Tuning a nanobody against Pyrococcus furiosus desampylase

We start with a 122-residue nanobody, modelled against two helical stretches and the neighbouring loops of desampylase from Pyrococcus furiosus.

Here is the target: MPSSSKSDFSFSTLIIPQHYLRAILKVVSSSSVEVCGFLFGKENRVLKVRFIRNRLNSPVEFEMDPEEMLKALEEAEQENLEVVGIFHSHIACPPIPSGKDLEGMKRWPVIWLIVNEKGEYKAWILSEKNKISEVKIVVE

And here is the starting binder: EVQLLESGGGEVQPGGSLRLSCAASGFTISNFILSWYRQAPGKQREWVSVIYPDGTTDYAESVKGRFTISRDNAKNTLYLQMSSLRAEDTAVYYCTSYSLRRLPGLEHLLYWGQGTLVTVKP

Predicted starting complex, target first:
């Protein structure tokens, strides 16, 4: 670590264009199952949203389809983009990580954007010591 | 130079076993998401298995209970132990590595091996 814990600056905010956030919320509001996907971009700035099929097709949990994930990662590589975050929805629950979400965050230690059908949204990150922190969302 | 090199493929009778290896050079596999995919002639690429940096694993339903993914960080090698092989397991098997962030000395986030052929005889 540098002379300060400044890694929090790049992880203390998520910058997302308004049209992407609106698109995610619109899909979520009309879905009977959890929706998920990738937030691609650079550092903490979202430049592209990629929906991935939830192979569980479940209203209470998600798993991204591995073939679609691979295709999305290949496409992002060709566009010189990284995984800034993962998004998924909750149904009838606040946008707070579940126990299953915490396990996923250990495997994908990126920003997690959780939204729900009521249009609520929050972003989260898990530290290396498995401590949850909320990430501020900046909508442009 | 970054390279993933699969080996261990070959012909096997139904019900037989093979162990595939994927030797990595140019990076250390311990902090990467590592996967196996396969592609049969004329078919789309199919996910087989993944192992995460924390050691957790997952499998495609078609191979659960028959295939085991593992890694040896000291040998910088990913493995796929295949047992109870069936004709539908015939495919070219590829390993992949994925890094969440660009790292010094790594030009790409996603790397592929060139594949190793597994043929299960009828």
């Amino acid at each position: 670590m540098p002379s300060s814990s400044k890694s929090d600056f790049s992880f203390s905010t998520l910058i997302i264009p308004q049209h992407y956030l609106r698109a995610i919320l619109k899909v979520v509001s009309s879905s009977s199952v959890e929706v998920c996907g990738f937030l691609f971009g650079k550092e903490n700035r979202v430049l592209k949203v990629r929906f991935i099929r939830n192979r569980l097709n479940s209203p209470v949990e998600f798993e991204m389809d591995p073939e679609e994930m691979l295709k999305a990662l290949e496409e992002a590589e060709q566009e010189n983009l990284e995984v800034v975050g993962i998004f998924h929805s909750h149904i009838a629950c606040p946008p707070i990580p579940s126990g299953k979400d915490l396990e996923g965050m250990k495997r994908w230690p990126v920003i997690w954007l959780i939204v729900n059908e009521k249009g609520e949204y929050k972003a989260w990150i898990l530290s290396e010591k498995n401590k949850i922190s909320e990430v501020k969302i900046v909508v442009e | 130079e970054v390279q993933l090199l699969e080996s261990g493929g070959g012909e096997v009778q139904p019900g037989g076993s093979l162990r595939l290896s994927c030797a990595a050079s140019g990076f250390t596999i311990s902090n990467f998401i590592l996967s196996w995919y396969r592609q049969a002639p004329g078919k789309q690429r199919e996910w087989v298995s993944v192992i995460y940096p924390d050691g957790t694993t997952d499998y495609a339903e078609s191979v659960k209970g028959r295939f085991t993914i593992s890694r040896d960080n000291a040998k910088n090698t990913l493995y796929l132990q295949m047992s109870s092989l069936r004709a539908e397991d015939t495919a070219v098997y590829y390993c992949t590595s994925y890094s969440l962030r660009r790292l010094p000395g790594l030009e790409h986030l996603l790397y592929w091996g060139q594949g190793t052929l597994v043929t299960v005889k009828p």

Numbering is sequential along each chain, with no antibody scheme. Every structure and outcome here comes from computation, and none is measured in an experiment.

Notice how much the binder's framework does. Its Y37, R45, W47 and W112 lie along the target helix bearing P66, E67, L70 and E74, while CDR3 meets L73 and E77 on that same helix. The binder's I33, Y52 and L100 gather around target W108, and its D58 forms a salt bridge with target R55. We compare each mutant with the baseline, meaning the best design so far. All mutations are in the binder.

1. We begin with L110→Q in CDR3. The leucine rests against target L70 and E74, and its backbone hydrogen-bonds to target E77. Predicted binding is slightly up, and this becomes the baseline. The glutamine keeps only the E74 contact, and the pose shifts so that binder W47 and V50 take over target L70 from binder Y37 and R45. A polar side chain may suit this acidic spot, though the gain could also come from the repositioning.

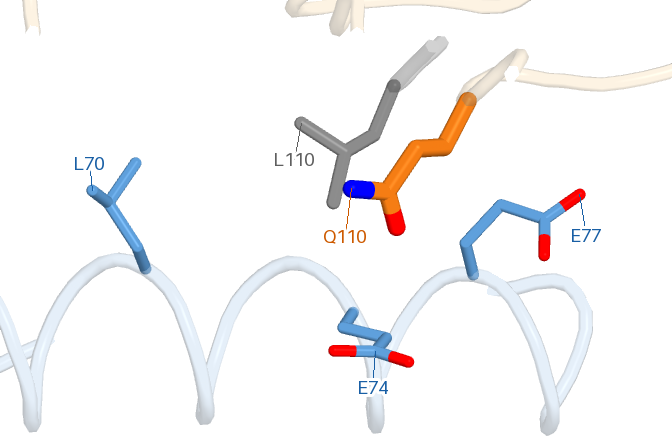
L110→Q near target L70, E74 and E77, with the old side chain gray, the new one orange and target residues blue. These views use one predicted model apiece and draw its polar contacts as dashes; the text goes by what most predictions agree on, which may be fewer bonds.

2. Next is I33→L in CDR1, where the isoleucine leans on target W108. The prediction is no change in affinity, so the baseline stays. Leucine reaches both L70 and W108 on the target, but binder L100 loses target V83 and binder Q110 loses target E74. The gains and losses plausibly cancel.

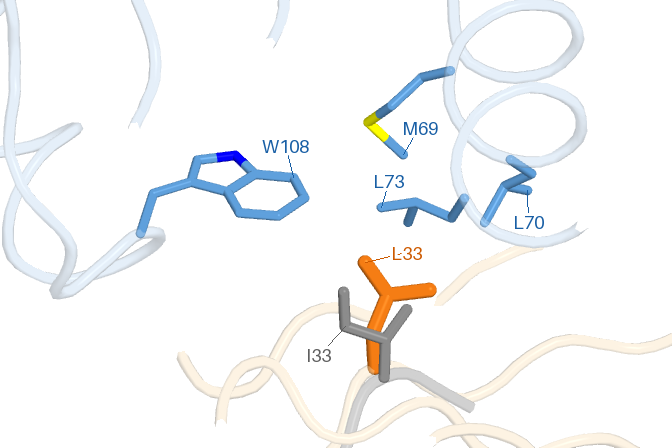
I33→L among target M69, L70, L73 and W108.

3. Y98→F removes the hydroxyl from a CDR3 ring that lies against target L73. Computed affinity declines from the baseline, and we keep tyrosine. Phenylalanine still meets L73, while binder R102 picks up target E77 and N80. These contacts don't explain the loss, but the comparison suggests that the hydroxyl is useful here.

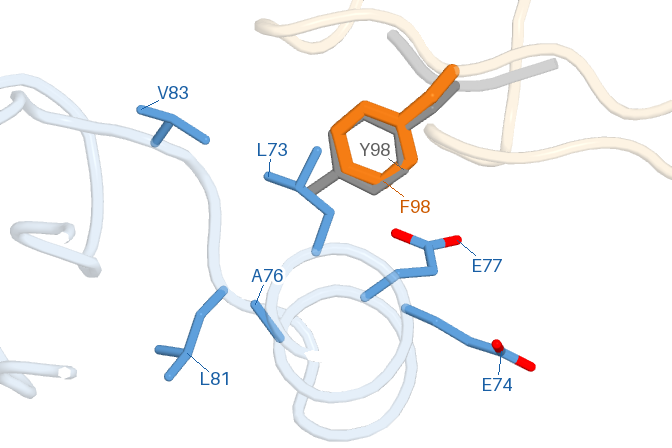
Y98→F with target L73, E74, E77 and their neighbours.

4. Now a pair, S35→Y + L100→I. The serine only grazes target L70, whereas the leucine nestles among target V83, W108 and P109. With both mutations, modelled binding weakens, and neither is kept. The isoleucine misses V83, the tyrosine just brushes target L73 and W108, and the pose moves. Either the branching near the backbone at 100 or the extra bulk at 35 could be responsible.

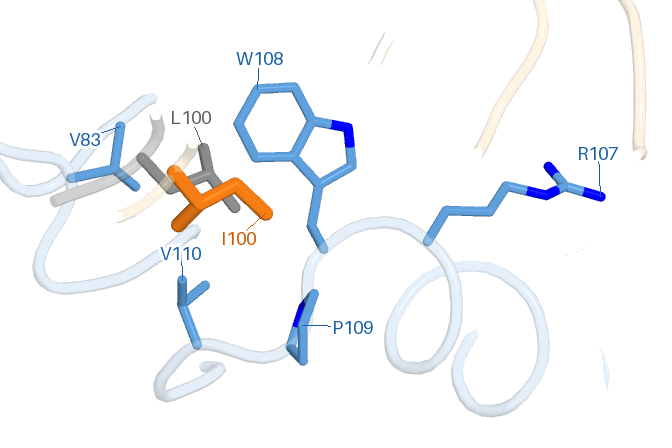
L100→I beside target V83, W108, P109 and V110.

5. Consider I33→L + T56→S. The isoleucine touches target W108, and the CDR2 threonine both hydrogen-bonds to and presses on target R107. As modelled, the pair appears to enhance binding, and it becomes the baseline. Leucine again spans target L70 and W108, serine keeps the hydrogen bond without the packing, and binder L100 gains target V110. Since I33→L alone is neutral, dropping threonine's methyl group probably makes the difference, at least alongside that leucine.

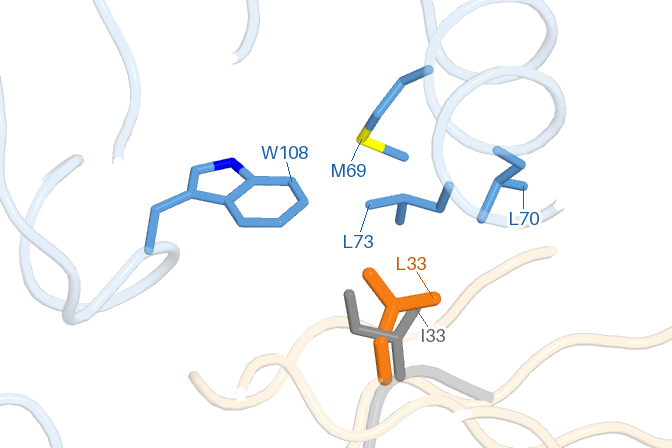
The I33→L mutation with target M69, L70, L73 and W108.

6. S35→W puts the largest side chain where serine scarcely reaches target L70. This mutant is predicted to behave like the baseline, and serine stays. Tryptophan lies against target L70 and E74, but binder V50 loses L70 and binder L33 loses target W108. Bulk seems to be tolerated here, although it only trades some contacts for others.

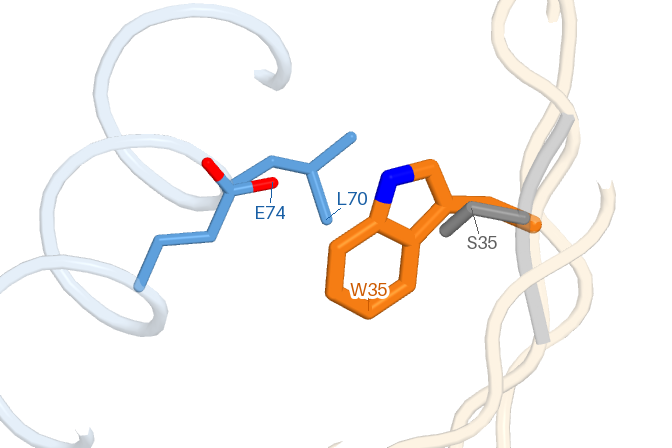
S35→W next to target L70 and E74.

7. D54→G strips away a CDR2 side chain that sits against target K106 and R107. Expected binding is flat, so we leave the baseline alone. The glycine makes a main-chain hydrogen bond with the backbone of K106, and binder P53 gains target P109. These may make up for the missing aspartate.

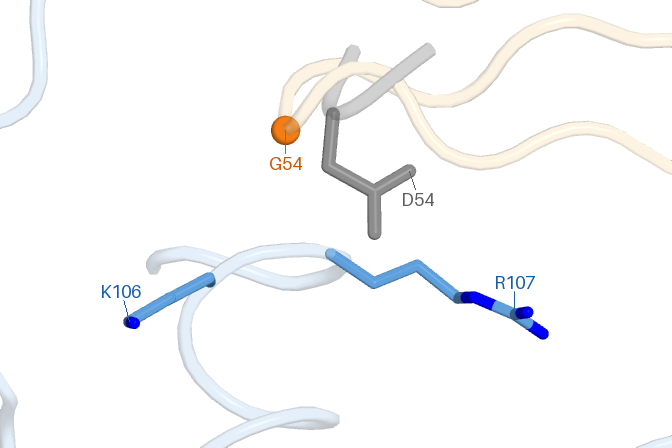
D54→G beside target K106 and R107.

8. In CDR3, H108→S replaces a histidine that merely skims target E77. We get no predicted change in affinity, and the mutation is set aside. Serine is just as loosely engaged with E77, which suggests that this side chain contributes little.

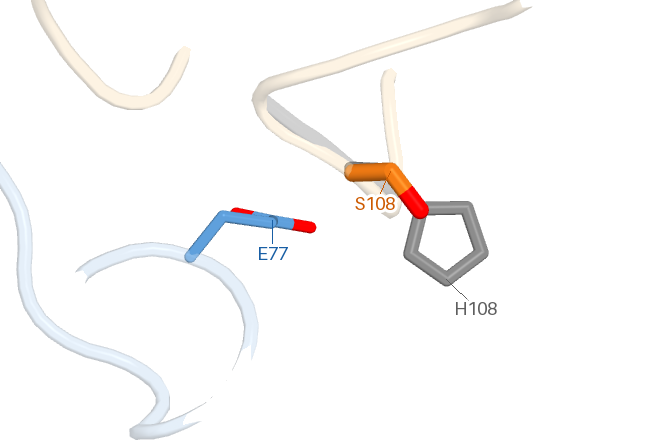
H108→S near target E77.

9. Take Y98→I + Q110→M. In this baseline the tyrosine lies on target L73 and hydrogen-bonds to its backbone, while the glutamine lightly touches target E74 and E77. Computed affinity falls far below the baseline, and we discard the pair. Isoleucine meets target L70 and L73 without the hydrogen bond, and methionine meets E74. The pose shifts, parting binder W47 from target P66 and binder Y52 from target M69. Losing the tyrosine is a plausible cause, given Y98→F, but methionine may share the blame.

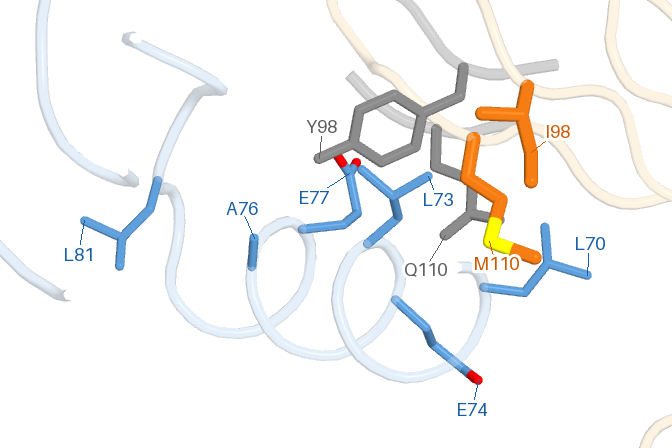
Y98→I + Q110→M with target L70, L73, E74 and E77.

10. R101→N shortens a CDR3 residue that rests on target F9 and F11. With this mutation, predicted binding holds steady, and the baseline stands. Asparagine contacts target K6 instead, and other binder residues find target M1 and P2. Contacts with the target's N-terminal stretch look interchangeable.

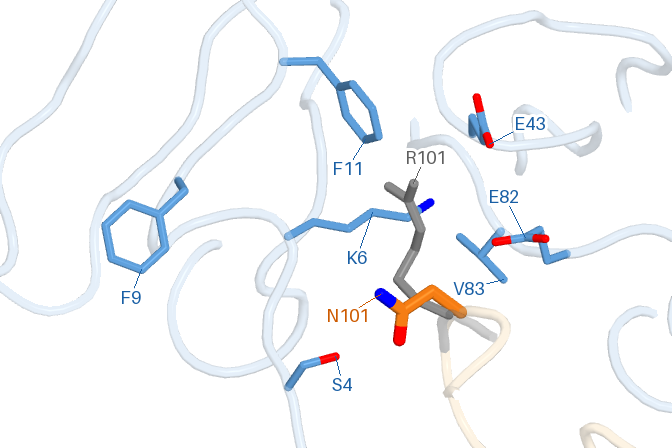
R101→N with target K6, F9, F11 and surrounding residues.

11. S30→N changes a CDR1 serine in glancing contact with target S4. In the model it appears to leave binding unaffected, so we keep serine. Asparagine finds no lasting partner on the target, and the position is probably too peripheral to matter.

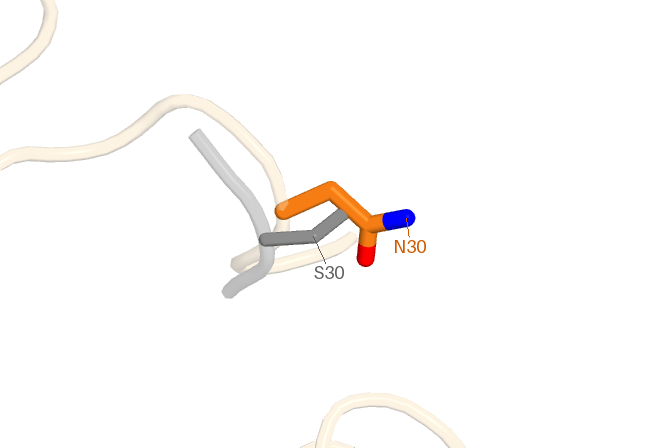
S30→N, with no target residue close enough to draw.

12. Y52→E swaps a CDR2 ring for an acid. The tyrosine fits against target M69, R107 and W108. The mutant is predicted to be a severely compromised binder, and it is dropped. Yet glutamate makes a salt bridge with R107 and a hydrogen bond to W108. The ring's packing is gone, as is the bond from binder S56 to target R107. The likely lesson is that pairing charges cannot replace an aromatic surface here, perhaps because partly burying a carboxylate is costly.

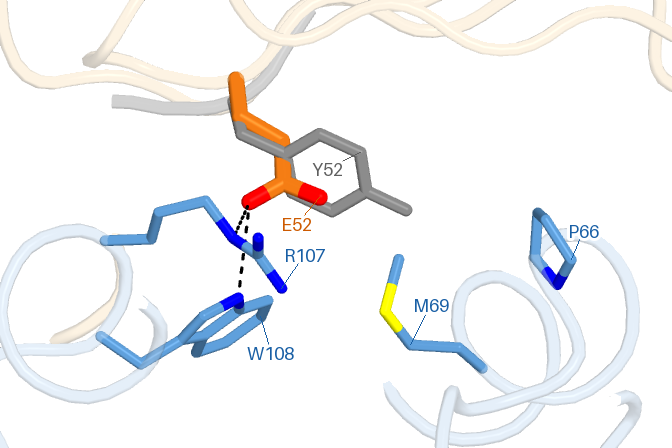
Y52→E among target P66, M69, R107 and W108.

13. F27→G removes a CDR1 ring that only brushes target M1 and P2. Predicted binding is level with the baseline, which we retain. Glycine has no stable target contact, and several CDR3 contacts rearrange. The ring presumably adds little to the interface.

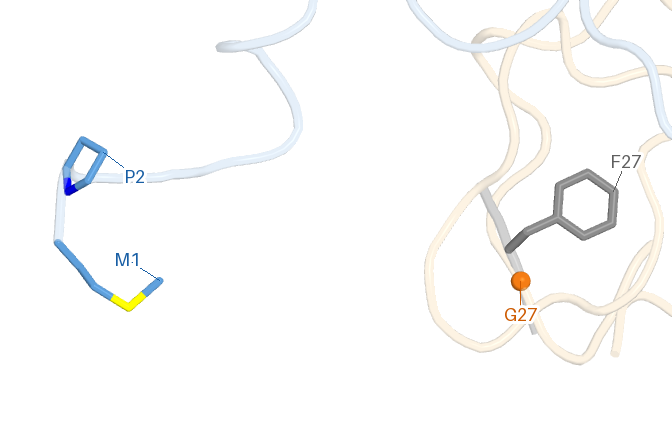
F27→G near target M1 and P2.

14. Here is D54→G + Q110→A. The aspartate lies against target K106 and R107, and the glutamine grazes target E74 and E77. The predicted outcome is a loss of affinity, so neither goes forward. Glycine now hardly reaches its partners, alanine touches E77, and binder Y98 moves its hydrogen bond from the target's L73 backbone to E74. Because D54→G alone is neutral, suspicion falls on the alanine or on the combination.

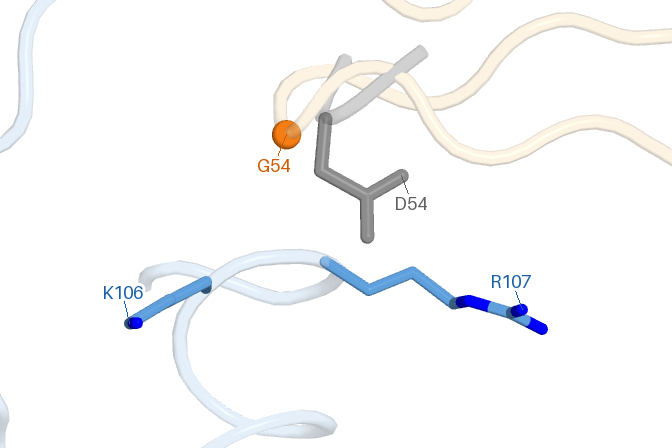
The D54→G mutation with target K106 and R107.

15. H108→R places a positive charge where histidine just reaches target E77. Computed affinity shows no real departure from the baseline, and histidine stays. Arginine does form a salt bridge with E77, but the pose shifts and binder Y52 loses target R107. With serine also neutral here, this looks like an edge position, where competition from water would make a salt bridge worth little.

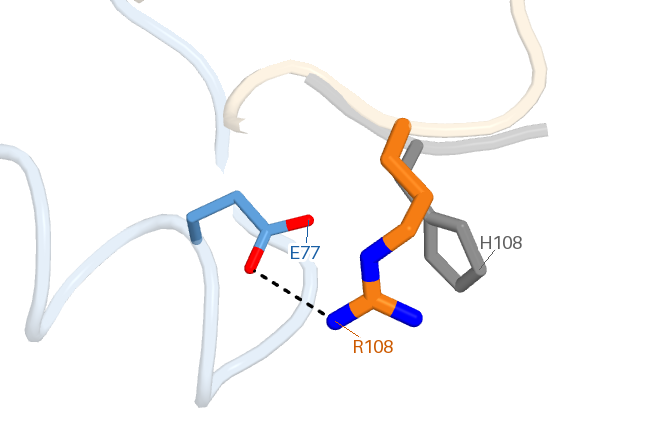
H108→R beside target E77.

16. Back in CDR2, P53→L replaces a proline in faint contact with target R107. With leucine, predicted binding improves, and we have a new baseline. The side chain settles on target P109, while binder L100 gains packing with target V83 and binder Y98 with target E77. Binder L33 lets go of target W108. Covering the nonpolar ring of P109 probably helps, and so might freeing the loop from proline's constraint.

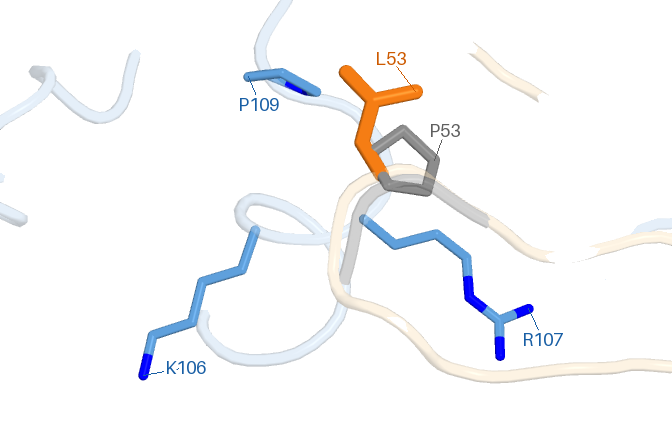
P53→L with target K106, R107 and P109.

17. R101→Y puts a ring where arginine leans on target F9. Modelled binding appears unaffected, and we keep arginine. The tyrosine hydrogen-bonds to the target backbone from S3 through K6 and also touches target E82. That so much contact brings no gain suggests that the N-terminal stretch, which may be flexible, makes a poor anchor.

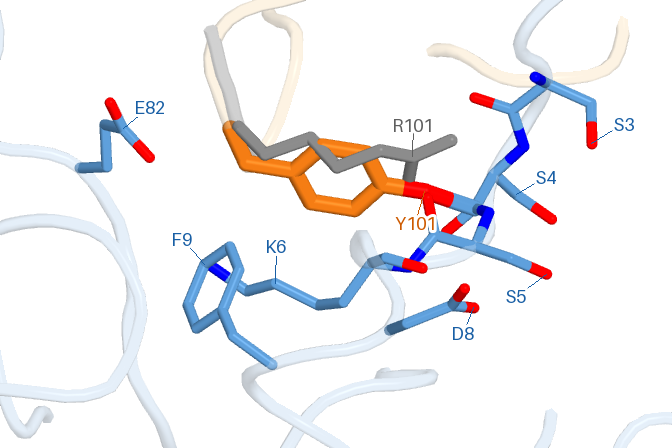
R101→Y with target S3 through K6, F9 and E82.

18. Now Y52→D + D58→Q. The tyrosine sits among target M69, R107 and W108, and the aspartate pairs with target R55 while touching target P66. This mutant is predicted to be a far weaker binder, and it is not kept. Binder D52 forms a salt bridge with R107, binder Q58 hydrogen-bonds to target R55 and E63, and the pose shifts, separating binder L53 from target P109. The resemblance to Y52→E points to the lost ring, although we cannot separate out the effect of D58→Q.

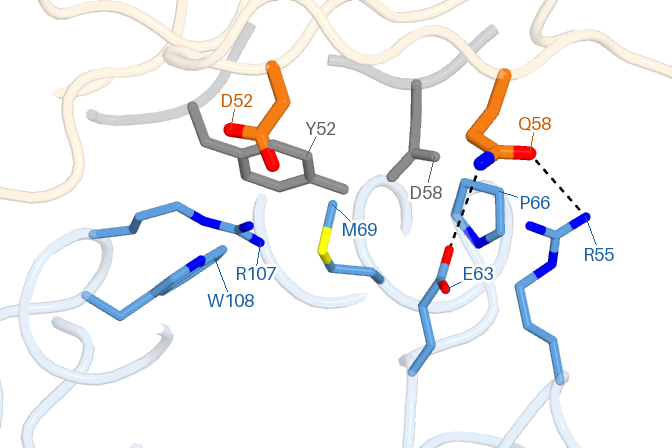
Y52→D + D58→Q with target R55, E63, P66, M69, R107 and W108.

The best design overall is therefore mutant 16, which carries I33→L + P53→L + T56→S + L110→Q. It is predicted to bind far better than the starting design, and its interface is modelled with confidence.

Here is its sequence: EVQLLESGGGEVQPGGSLRLSCAASGFTISNFLLSWYRQAPGKQREWVSVIYLDGSTDYAESVKGRFTISRDNAKNTLYLQMSSLRAEDTAVYYCTSYSLRRLPGLEHLQYWGQGTLVTVKP

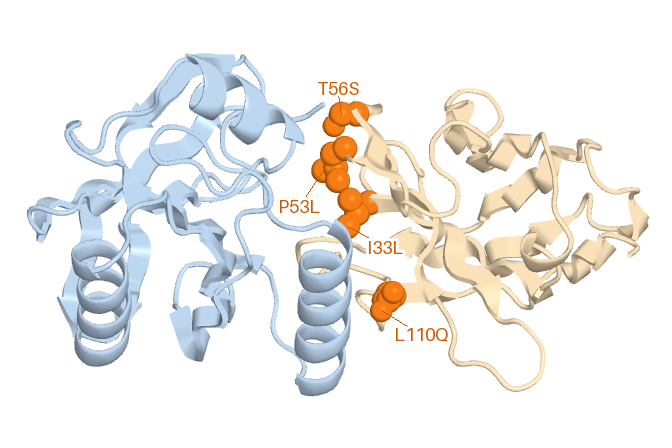
The final complex, with the target pale blue, the binder pale orange and the side chains that differ from the start as orange spheres.

So what does this target want from a binder? Above all, the predictions favor tyrosine at binder position 52, against target M69, R107 and W108, and tyrosine at 98, where it can both lie on target L73 and bond to its backbone. They favor leucine at 53 for target P109, a small hydroxyl side chain at 56 for target R107 (tested only with leucine at 33), and, slightly, glutamine at 110 beside the target's E74 and E77. The best design also keeps binder L100 on target V83 and W108, binder L33, W47 and V50 around target L70, and salt bridges from binder R45 to target E74 and binder D58 to target R55, though most of these are not tested individually.

The predictions argue against an acid at binder position 52 and against losing the hydroxyl at 98. Less certainly, since they appear only in pairs, they disfavor alanine or methionine at 110, and tyrosine at 35 combined with isoleucine at 100. The mutations tried at 27, 30, 101 and 108 bring no predicted gain, even when they add a salt bridge or hydrogen bonds. What the predictions favor is preserving the central tyrosines and making modest adjustments to the fit around them.